The target is an iron-dependent alcohol dehydrogenase from Lentilactobacillus, possibly a single domain of it: MEEIQIPTKIFSGNDSLDWLQTLKGKKILMVCDAFLPNTPTLDKIKGEVDGNNDVSIFSDVKPDPPLDNIMEGVEQFGKVQPNVMIGIGGGSAIDTGKAIRFFGEKVYQHPIDEFIAIPTTSGTGSEVTNTSVVSDTKNHTKMPIIKDHLTPDIALLVP

The starting design is a 93-residue minibinder: GPEYSLKDLAEIFQDLYRHMRRKRRRGPVTPEDVADYLARRYGLEADGDYSEFDLSPDLSDDEFVSNLFDVFLDVLAAVPNGRVRFKRRFRRR

The two are predicted to dock like this:
Amino acid sequence: MEEIQIPTKIFSGNDSLDWLQTLKGKKILMVCDAFLPNTPTLDKIKGEVDGNNDVSIFSDVKPDPPLDNIMEGVEQFGKVQPNVMIGIGGGSAIDTGKAIRFFGEKVYQHPIDEFIAIPTTSGTGSEVTNTSVVSDTKNHTKMPIIKDHLTPDIALLVP
Amino acid sequence: GPEYSLKDLAEIFQDLYRHMRRKRRRGPVTPEDVADYLARRYGLEADGDYSEFDLSPDLSDDEFVSNLFDVFLDVLAAVPNGRVRFKRRFRRR
Repeated sequence: MEEIQIPTKIFSGNDSLDWLQTLKGKKILMVCDAFLPNTPTLDKIKGEVDGNNDVSIFSDVKPDPPLDNIMEGVEQFGKVQPNVMIGIGGGSAIDTGKAIRFFGEKVYQHPIDEFIAIPTTSGTGSEVTNTSVVSDTKNHTKMPIIKDHLTPDIALLVP
Repeated sequence: GPEYSLKDLAEIFQDLYRHMRRKRRRGPVTPEDVADYLARRYGLEADGDYSEFDLSPDLSDDEFVSNLFDVFLDVLAAVPNGRVRFKRRFRRR
């Protein structure tokens, strides 16, 4: 019997975002809630990685995202070819990031090195789980996306 | 041949998933069933060997989605020369 653990490394505290300063020379794709661009919250997070990395943002995040919305993010994944992805926001944003990773890695055969979760809401758990769900709104069906490697590698928790 | 966007492929895959999920309730689904459906429904006539893919009935729903998408991509890659395209990967910078 083998115990398999892929634990998320959790950094918590007022300075948890300082961890992002370890990222240098990376191609970063940020996936964030639609309301976060041009806010102090996202500006602070960008400030930890700007200047040392190539940063792109996908913010067209929808609740219960349909696959065609995910594929818009996958298109950007293909353009960016990221080493690092950062999911920022509530459960919808983090899970959208996981789905973009899942499909993007398959479509482009381009694995990322790290997925970082920065939750802005409490209680979702998306920052430590291996799950996402994609919907087909035309047919009221859902596609479960569950893979251990989708579990974020890092979670940065700001009080 | 026609060029498919990722949005087009999403639509095709959702249709495929719905069809195969329904078929799965009545009996086994095989990778050949996937290729046949895509050929019949969308004209995507592939020339490939799909025997290594697992779509067995004991897969969980998430395993089925993952493996079905892998078969889907492999069928698309096996359609002859220039008949299926989606947007290109970017040039390296």

The site combines a helical surface, including target Leu67, Met71, Phe102, Phe103 and Lys106, with strands and loops running from target Ser135 to Lys147. Binder helix 1 lies against target Leu67, Met71 and Met143 and reaches Asp136 and Asn139. From helix 3, binder Phe69 rests among target Met71, Phe103, Lys106 and Val107, while binder Asp70 forms a salt bridge with target Lys106.

All structures and outcomes here come from computation, not from experiment. Each mutant is built on and compared with the incumbent, the best design so far.

## Mutant 1: Asp62Ile and Asp70Trp

Asp62Ile with Asp70Trp gives a far poorer predicted binder. In the incumbent, these helix 3 residues both meet the target, Asp62 at Pro144 and Ile146, and Asp70 at Lys106. Both carboxylates give way to hydrophobic groups, but the model cannot place the mutant reliably, so there are no new contacts to interpret. The starting design stays.

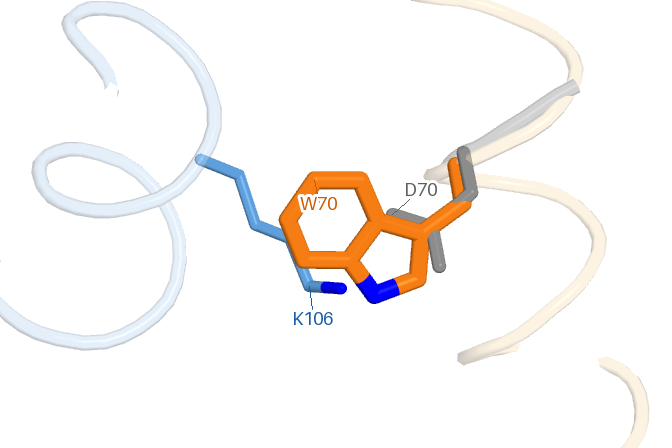
Asp70Trp overlaid on the earlier pose near target Lys106, with the old side chain gray, the new one orange and target residues blue. Only one of the repeated predictions is pictured each time, with dashes for its possible hydrogen bonds; the text counts only contacts that most of the models share.

## Mutant 2: Gln14Tyr

With Gln14Tyr, in helix 1, the design is expected to be a much weaker binder, and the mutation is dropped. Tyrosine keeps glutamine's contacts with target Leu67 and Asp136, adds Val134, Ser135 and Met143, and hydrogen-bonds to the target backbone. Meanwhile, binder Ala10 loses target Asp68, and binder Phe69 loses target Met71. In this setting, accommodating the ring may cost packing elsewhere.

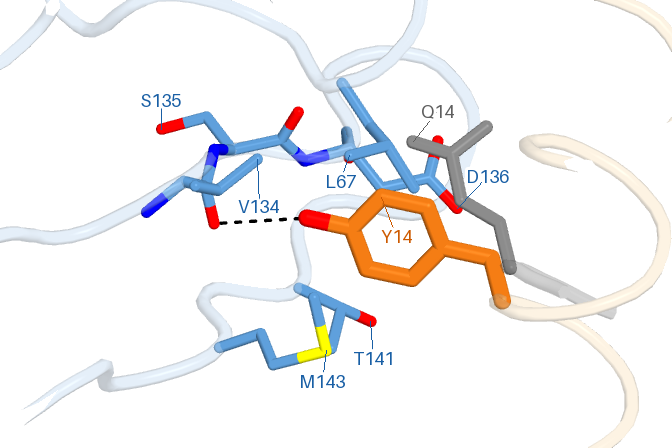
Gln14Tyr among target Leu67, Val134, Ser135, Asp136 and Met143.

## Mutant 3: Phe90Pro

Phe90Pro is about level by the score and is not kept. Neither residue at this binder loop position holds a steady contact with the target, which may explain why proline's restricted backbone is tolerated.

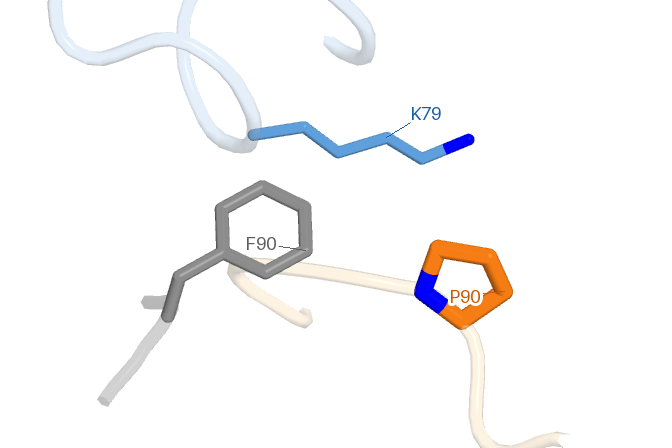
Phe90Pro near target Lys79, with the old binder overlaid on the new pose.

## Mutant 4: Lys87Arg

Lys87Arg leaves predicted binding about the same. Unlike lysine, the arginine reaches from its loop to target Tyr108, and binder Arg88 now meets target Val107. Binder Lys7 and Ala10 lose target Asp68, however, so gains and losses may cancel. The incumbent stands.

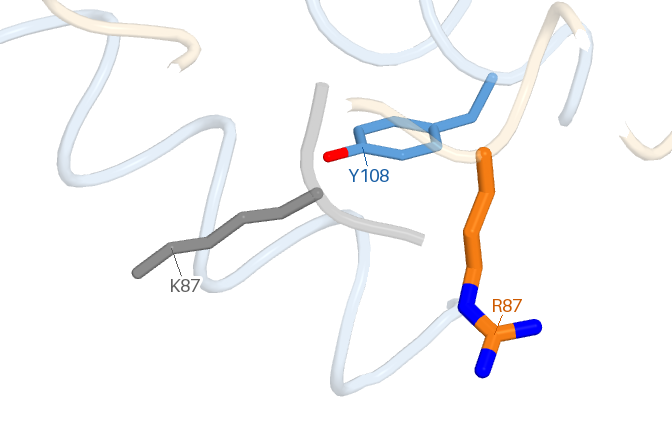
Lys87Arg beside target Tyr108, with the old binder overlaid on the new pose.

## Mutant 5: Phe69Thr and Phe90Trp

The combination of Phe69Thr and Phe90Trp is inferior by the score and is discarded. Binder Phe69 spans a largely hydrophobic patch, whereas the small, polar threonine reaches only target Phe102 and Phe103. Binder Trp90 finds target Tyr108, the pose shifts, and binder Ala10 leaves target Asp68 and Met71. Losing the ring at 69 is a plausible cause, though the mutations are not separated.

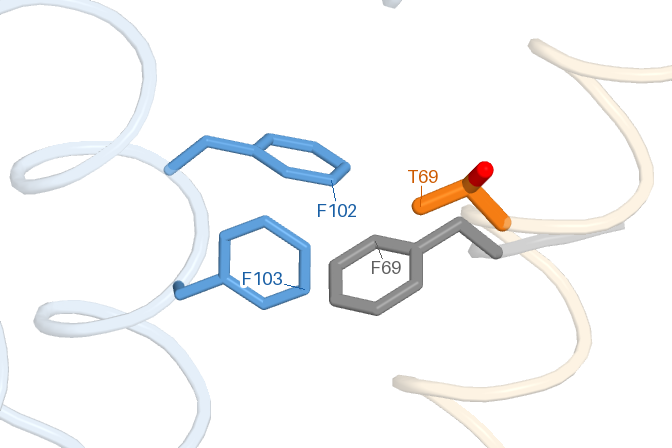
Phe69Thr against target Phe102 and Phe103, with the old binder overlaid on the new pose.

## Mutant 6: Asp70Trp

By the model, Asp70Trp alone is about as likely to bind as the incumbent, which stays. In a shifted pose, the salt bridge to target Lys106 is exchanged for packing against target Phe102 and Lys147. That bridge therefore seems replaceable, and the large loss in mutant 1 points to Asp62Ile, either alone or in combination with the tryptophan.

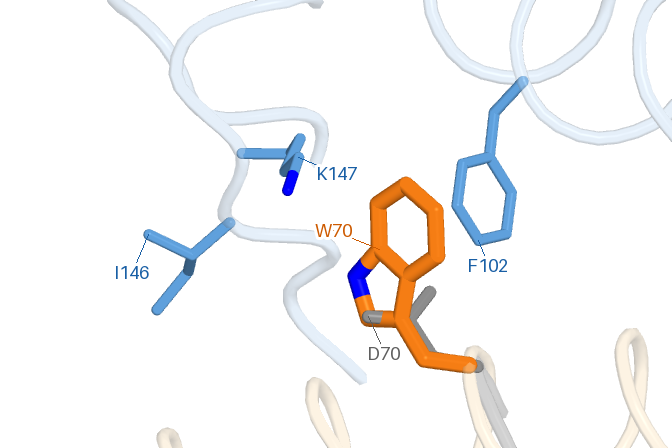
Asp70Trp near target Phe102, Ile146 and Lys147, with the old binder overlaid on the new pose.

## Mutant 7: Phe90Gln

Phe90Gln makes no real difference to the score and is set aside. The polar amide, like the ring it replaces, has no lasting contact with the target, suggesting that little depends on this loop side chain.

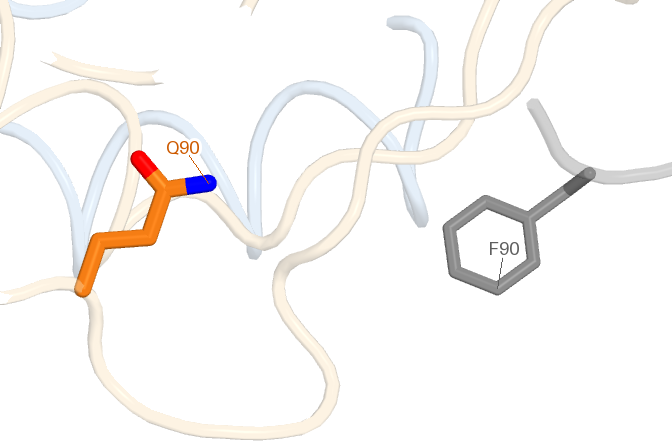
Phe90Gln with the old binder overlaid on the new pose and no target residue near enough to draw.

## Mutant 8: Glu11Asp and Phe13Leu

Together, Glu11Asp and Phe13Leu make a better predicted binder, which becomes the incumbent. Both shrink helix 1 side chains. Binder Leu13 keeps target Leu67 and Met143 and adds Phe103. Where Glu11 had no steady partner, Asp11 forms a salt bridge with target Lys138, although it also nears the like charge of target Asp68.

The pose shifts: binder Ala10 leaves target Asp68 and Met71, while binder Gln14 engages the target loop from Thr137 to Asn139. The smaller side chains may let the helix settle toward that loop, but neither mutation can take the credit alone.

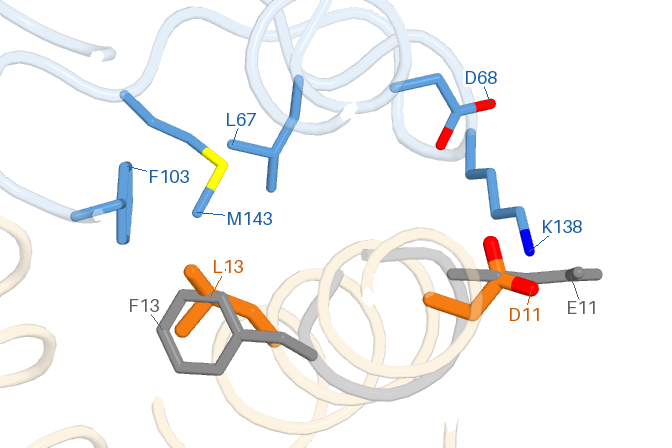
Glu11Asp and Phe13Leu among target Leu67, Asp68, Phe103, Lys138 and Met143.

## Mutant 9: Ser66Trp and Lys87Met

Ser66Trp with Lys87Met is far less likely to bind, by the model, and neither is kept. In the incumbent's pose, binder Ser66 hydrogen-bonds to target Lys147 and the backbone of Ile146. Tryptophan gives up those bonds, spreads across target Phe102, Phe103, Val134 and Met143, and bonds to the Pro144 backbone. Binder Met87 gains target Val107.

Binder Val65 and Phe69 lose target Pro144 and Phe102, respectively. The indole may crowd its helix 3 neighbors, although its effect is not isolated.

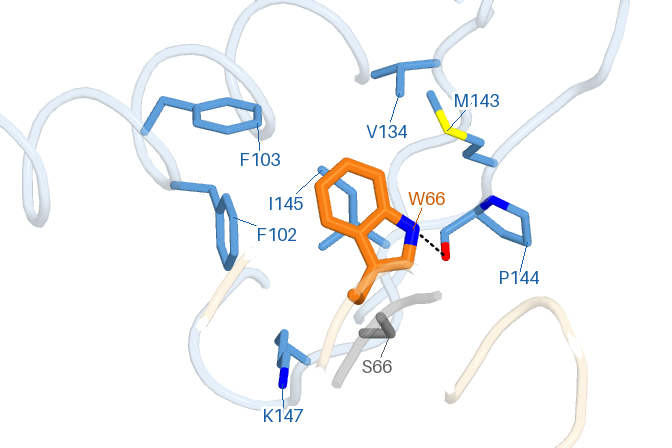
Ser66Trp among target Phe102, Phe103, Met143, Pro144 and Lys147.

## Mutant 10: Gln14Thr and Arg18Lys

A weaker binder is expected from Gln14Thr with Arg18Lys, so the incumbent stays. Binder Thr14 touches only target Asp136, giving up Leu67, Lys138 and the hydrogen bonds to Thr137 and Asn139. Binder Lys18 meets target Asn139 as arginine does. The contacts suggest that threonine is too short to engage the loop, but the lysine could also contribute.

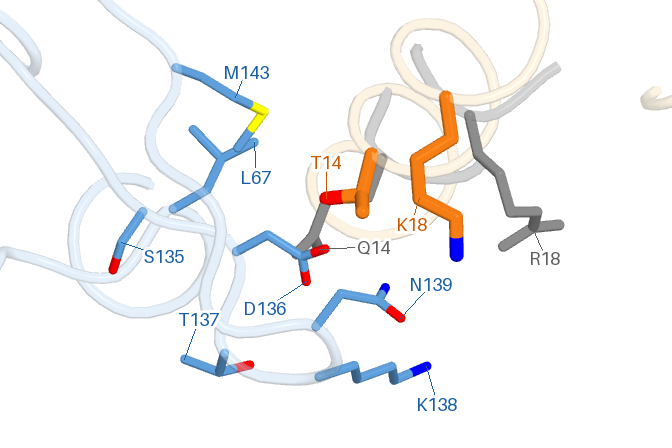
Gln14Thr and Arg18Lys beside target Leu67 and Ser135 through Asn139.

## Mutant 11: Leu73Tyr

Leu73Tyr is greatly inferior by the score and is rejected. On helix 3, leucine nestles against target Phe102, Phe103 and Lys106, while tyrosine retains only Lys106. The longer, rigid, polar-tipped side chain probably cannot fit against the target's rings as a branched aliphatic one does.

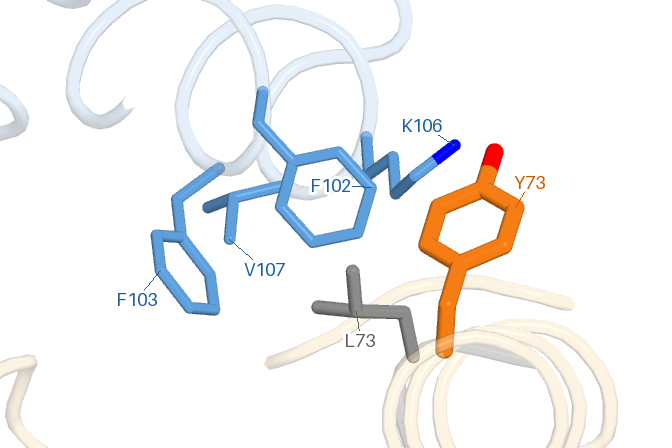
Leu73Tyr near target Phe102, Phe103, Lys106 and Val107.

## Mutant 12: Tyr17Phe

Tyr17Phe is expected to be a stronger binder and becomes the incumbent. Without its hydroxyl, this helix 1 ring stays on target Met143 but releases Thr141. Binder Arg21 now hydrogen-bonds to that threonine, binder Asp15 forms a salt bridge with target Lys138, and binder Ala10 regains target Asp68. Removing the hydroxyl may make room for better polar pairing nearby while preserving the hydrophobic contact.

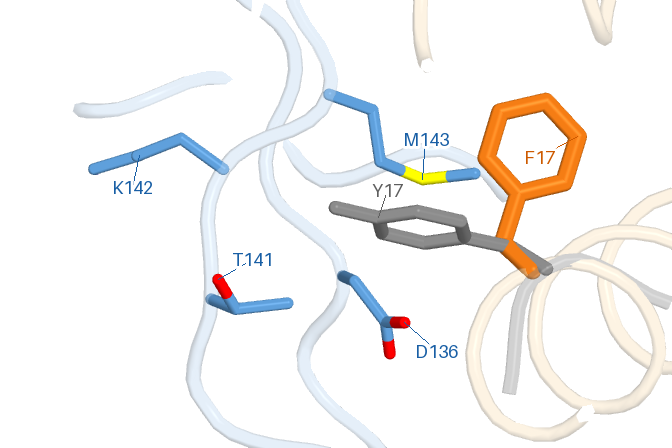
Tyr17Phe beside target Asp136, Thr141, Lys142 and Met143.

## Mutant 13: Gln14Tyr and Phe69Tyr

Gln14Tyr plus Phe69Tyr roughly ties by the score and is not adopted. Binder Tyr14 trades hydrogen bonds to target Thr137 and Lys138 for bonds to Leu67 and Asp68, and binder Asp15 loses its salt bridge. Binder Tyr69 preserves the ring's packing and adds a hydrogen bond to the backbone of target Met143. Gln14Tyr is costly in mutant 2, so either the changed background or Tyr69 may compensate here.

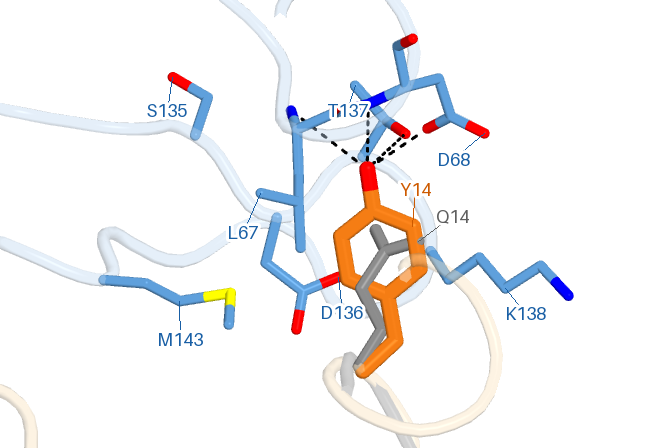
Gln14Tyr between target Leu67 and Asp68 and the stretch from Ser135 to Lys138.

## Mutant 14: Asp15Trp and Phe69Glu

Asp15Trp and Phe69Glu yield a poorer predicted binder and are dropped. Binder Trp15 lies against target Lys138 but cannot pair with its charge. Binder Glu69 loses target Phe103 and puts a carboxylate among Phe102, Met143 and Ile145, where shedding water is probably costly. Binder Arg21 also loses its hydrogen bonds to the target. Either mutation could be responsible.

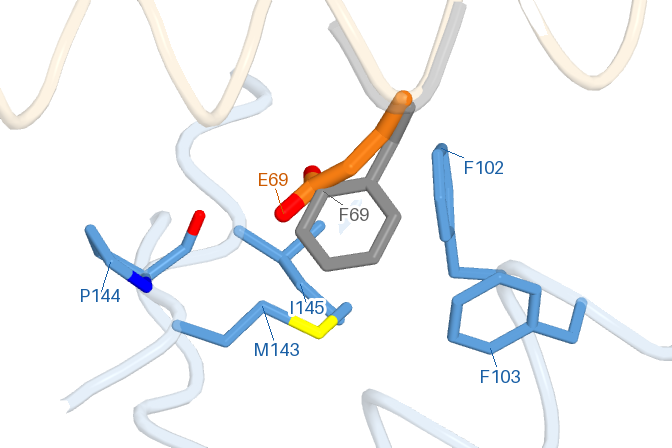
Phe69Glu among target Phe102, Phe103, Met143, Pro144 and Ile145.

## Mutant 15: Leu13Met and Arg18Lys

Predicted binding is essentially unchanged by Leu13Met with Arg18Lys, and the incumbent remains. Methionine keeps target Leu67 and Phe103 and adds Met71, while lysine keeps target Asn139. Both preserve the character of their position. The apparent tolerance of binder Lys18 makes Gln14Thr the likelier cause of the loss in mutant 10.

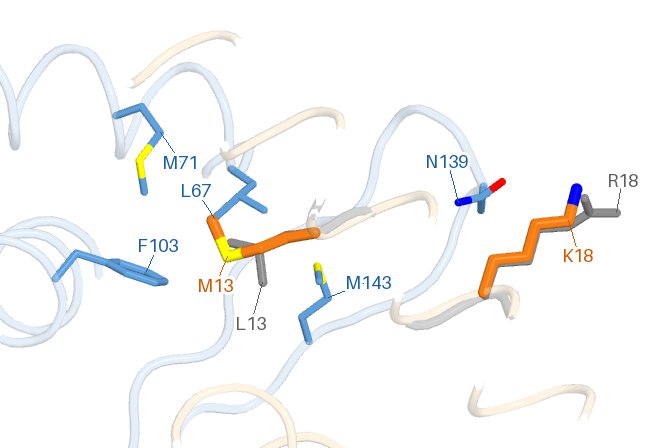
Leu13Met and Arg18Lys with target Leu67, Met71, Phe103, Asn139 and Met143.

## Mutant 16: Phe17Met and Phe90Arg

Phe17Met with Phe90Arg is a comparable predicted binder and is not carried forward. Binder Met17 still rests on target Met143, suggesting that this contact needs no aromatic ring. Binder Arg90 loses the contact that Phe90 now makes with target Tyr108, and binder Asp15 loses its salt bridge, while binder Val84 gains target Val107.

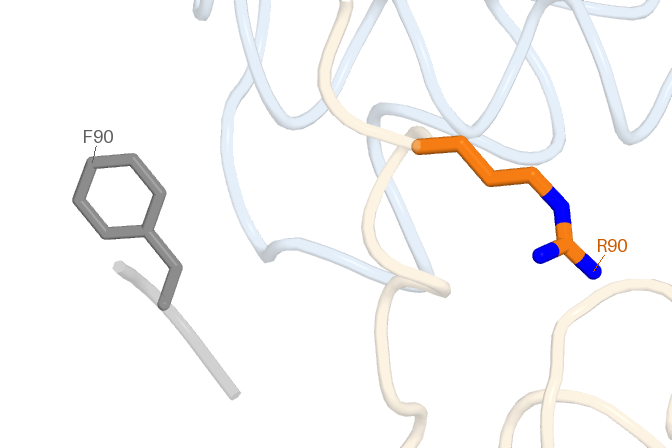
Phe90Arg with the old binder overlaid on the new pose and no target residue within drawing range.

## Mutant 17: Arg88Gly and Arg92Tyr

The score hardly moves with Arg88Gly and Arg92Tyr, so the incumbent stays. Neither loop position engages the target steadily, before or after. Binder Phe86 loses target Val107 at no evident cost.

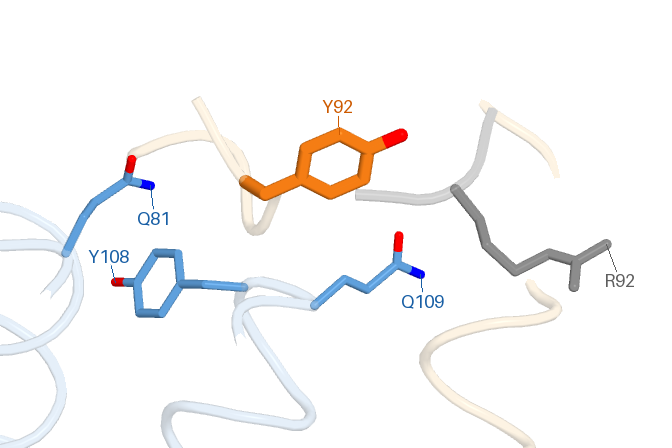
Arg92Tyr near target Gln81, Tyr108 and Gln109, with the old binder overlaid on the new pose.

## Mutant 18: Asp15Glu and Lys87Arg

Asp15Glu with Lys87Arg is about equally likely to bind, by the model, and is not retained. Binder Glu15 keeps the charge but loses the salt bridge to target Lys138, again suggesting that this bridge is dispensable. Binder residue 87 merely grazes the target, at Tyr108 before and Val107 after.

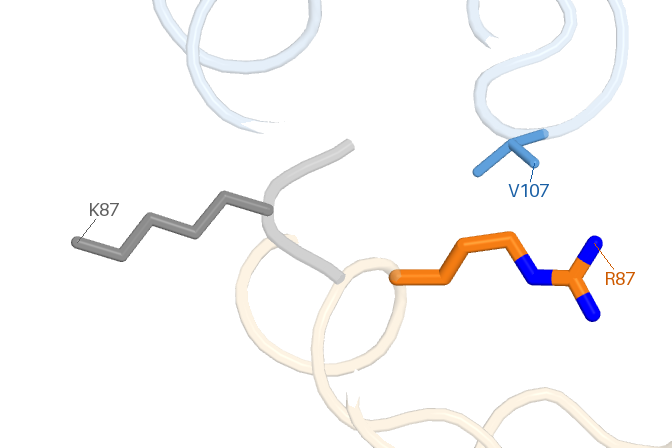
Lys87Arg near target Val107, with the old binder overlaid on the new pose.

## What the predictions favor

The best design overall is mutant 12, a better predicted binder than the start, with a confidently modelled interface. It carries Glu11Asp, Phe13Leu and Tyr17Phe: GPEYSLKDLADILQDLFRHMRRKRRRGPVTPEDVADYLARRYGLEADGDYSEFDLSPDLSDDEFVSNLFDVFLDVLAAVPNGRVRFKRRFRRR

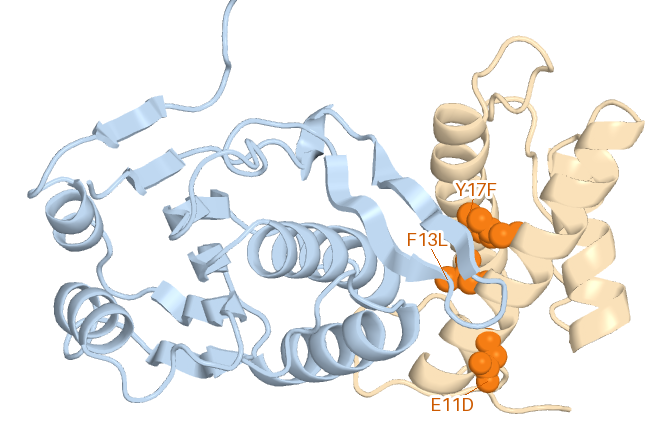
The final complex, with the target pale blue, the binder pale orange and side chains that differ from the start as orange spheres.

The predictions favor well-fitted hydrophobic side chains over target Leu67, Phe102, Phe103, Met143 and Ile145. On the binder, that means leucine or methionine at 13, phenylalanine or perhaps methionine at 17, an aromatic ring at 69 and leucine at 73. Binder Leu6, Ala10 and Val65 add packing, though they are untested.

Around this core, the favored design uses polar side chains: binder Gln14 at the target's Thr137 to Asn139 loop, binder Arg21 at target Thr141, and the small binder Ser66 at target Ile146 and Lys147. Binder Asp62 appears worth keeping, whereas the salt bridges from binder positions 15 and 70 seem replaceable, and the loop from 87 to 92 seems to matter little.

The clearest thing to avoid is tyrosine at binder position 73, and tyrosine at 14 is risky depending on context. Paired mutations also caution against isoleucine at 62, bulk at 66, threonine at 14 and a small or charged residue at 69. Here the model often gives no reward for a larger side chain's extra contacts, and its gains come from modest trimming that appears to help neighboring residues reach the target.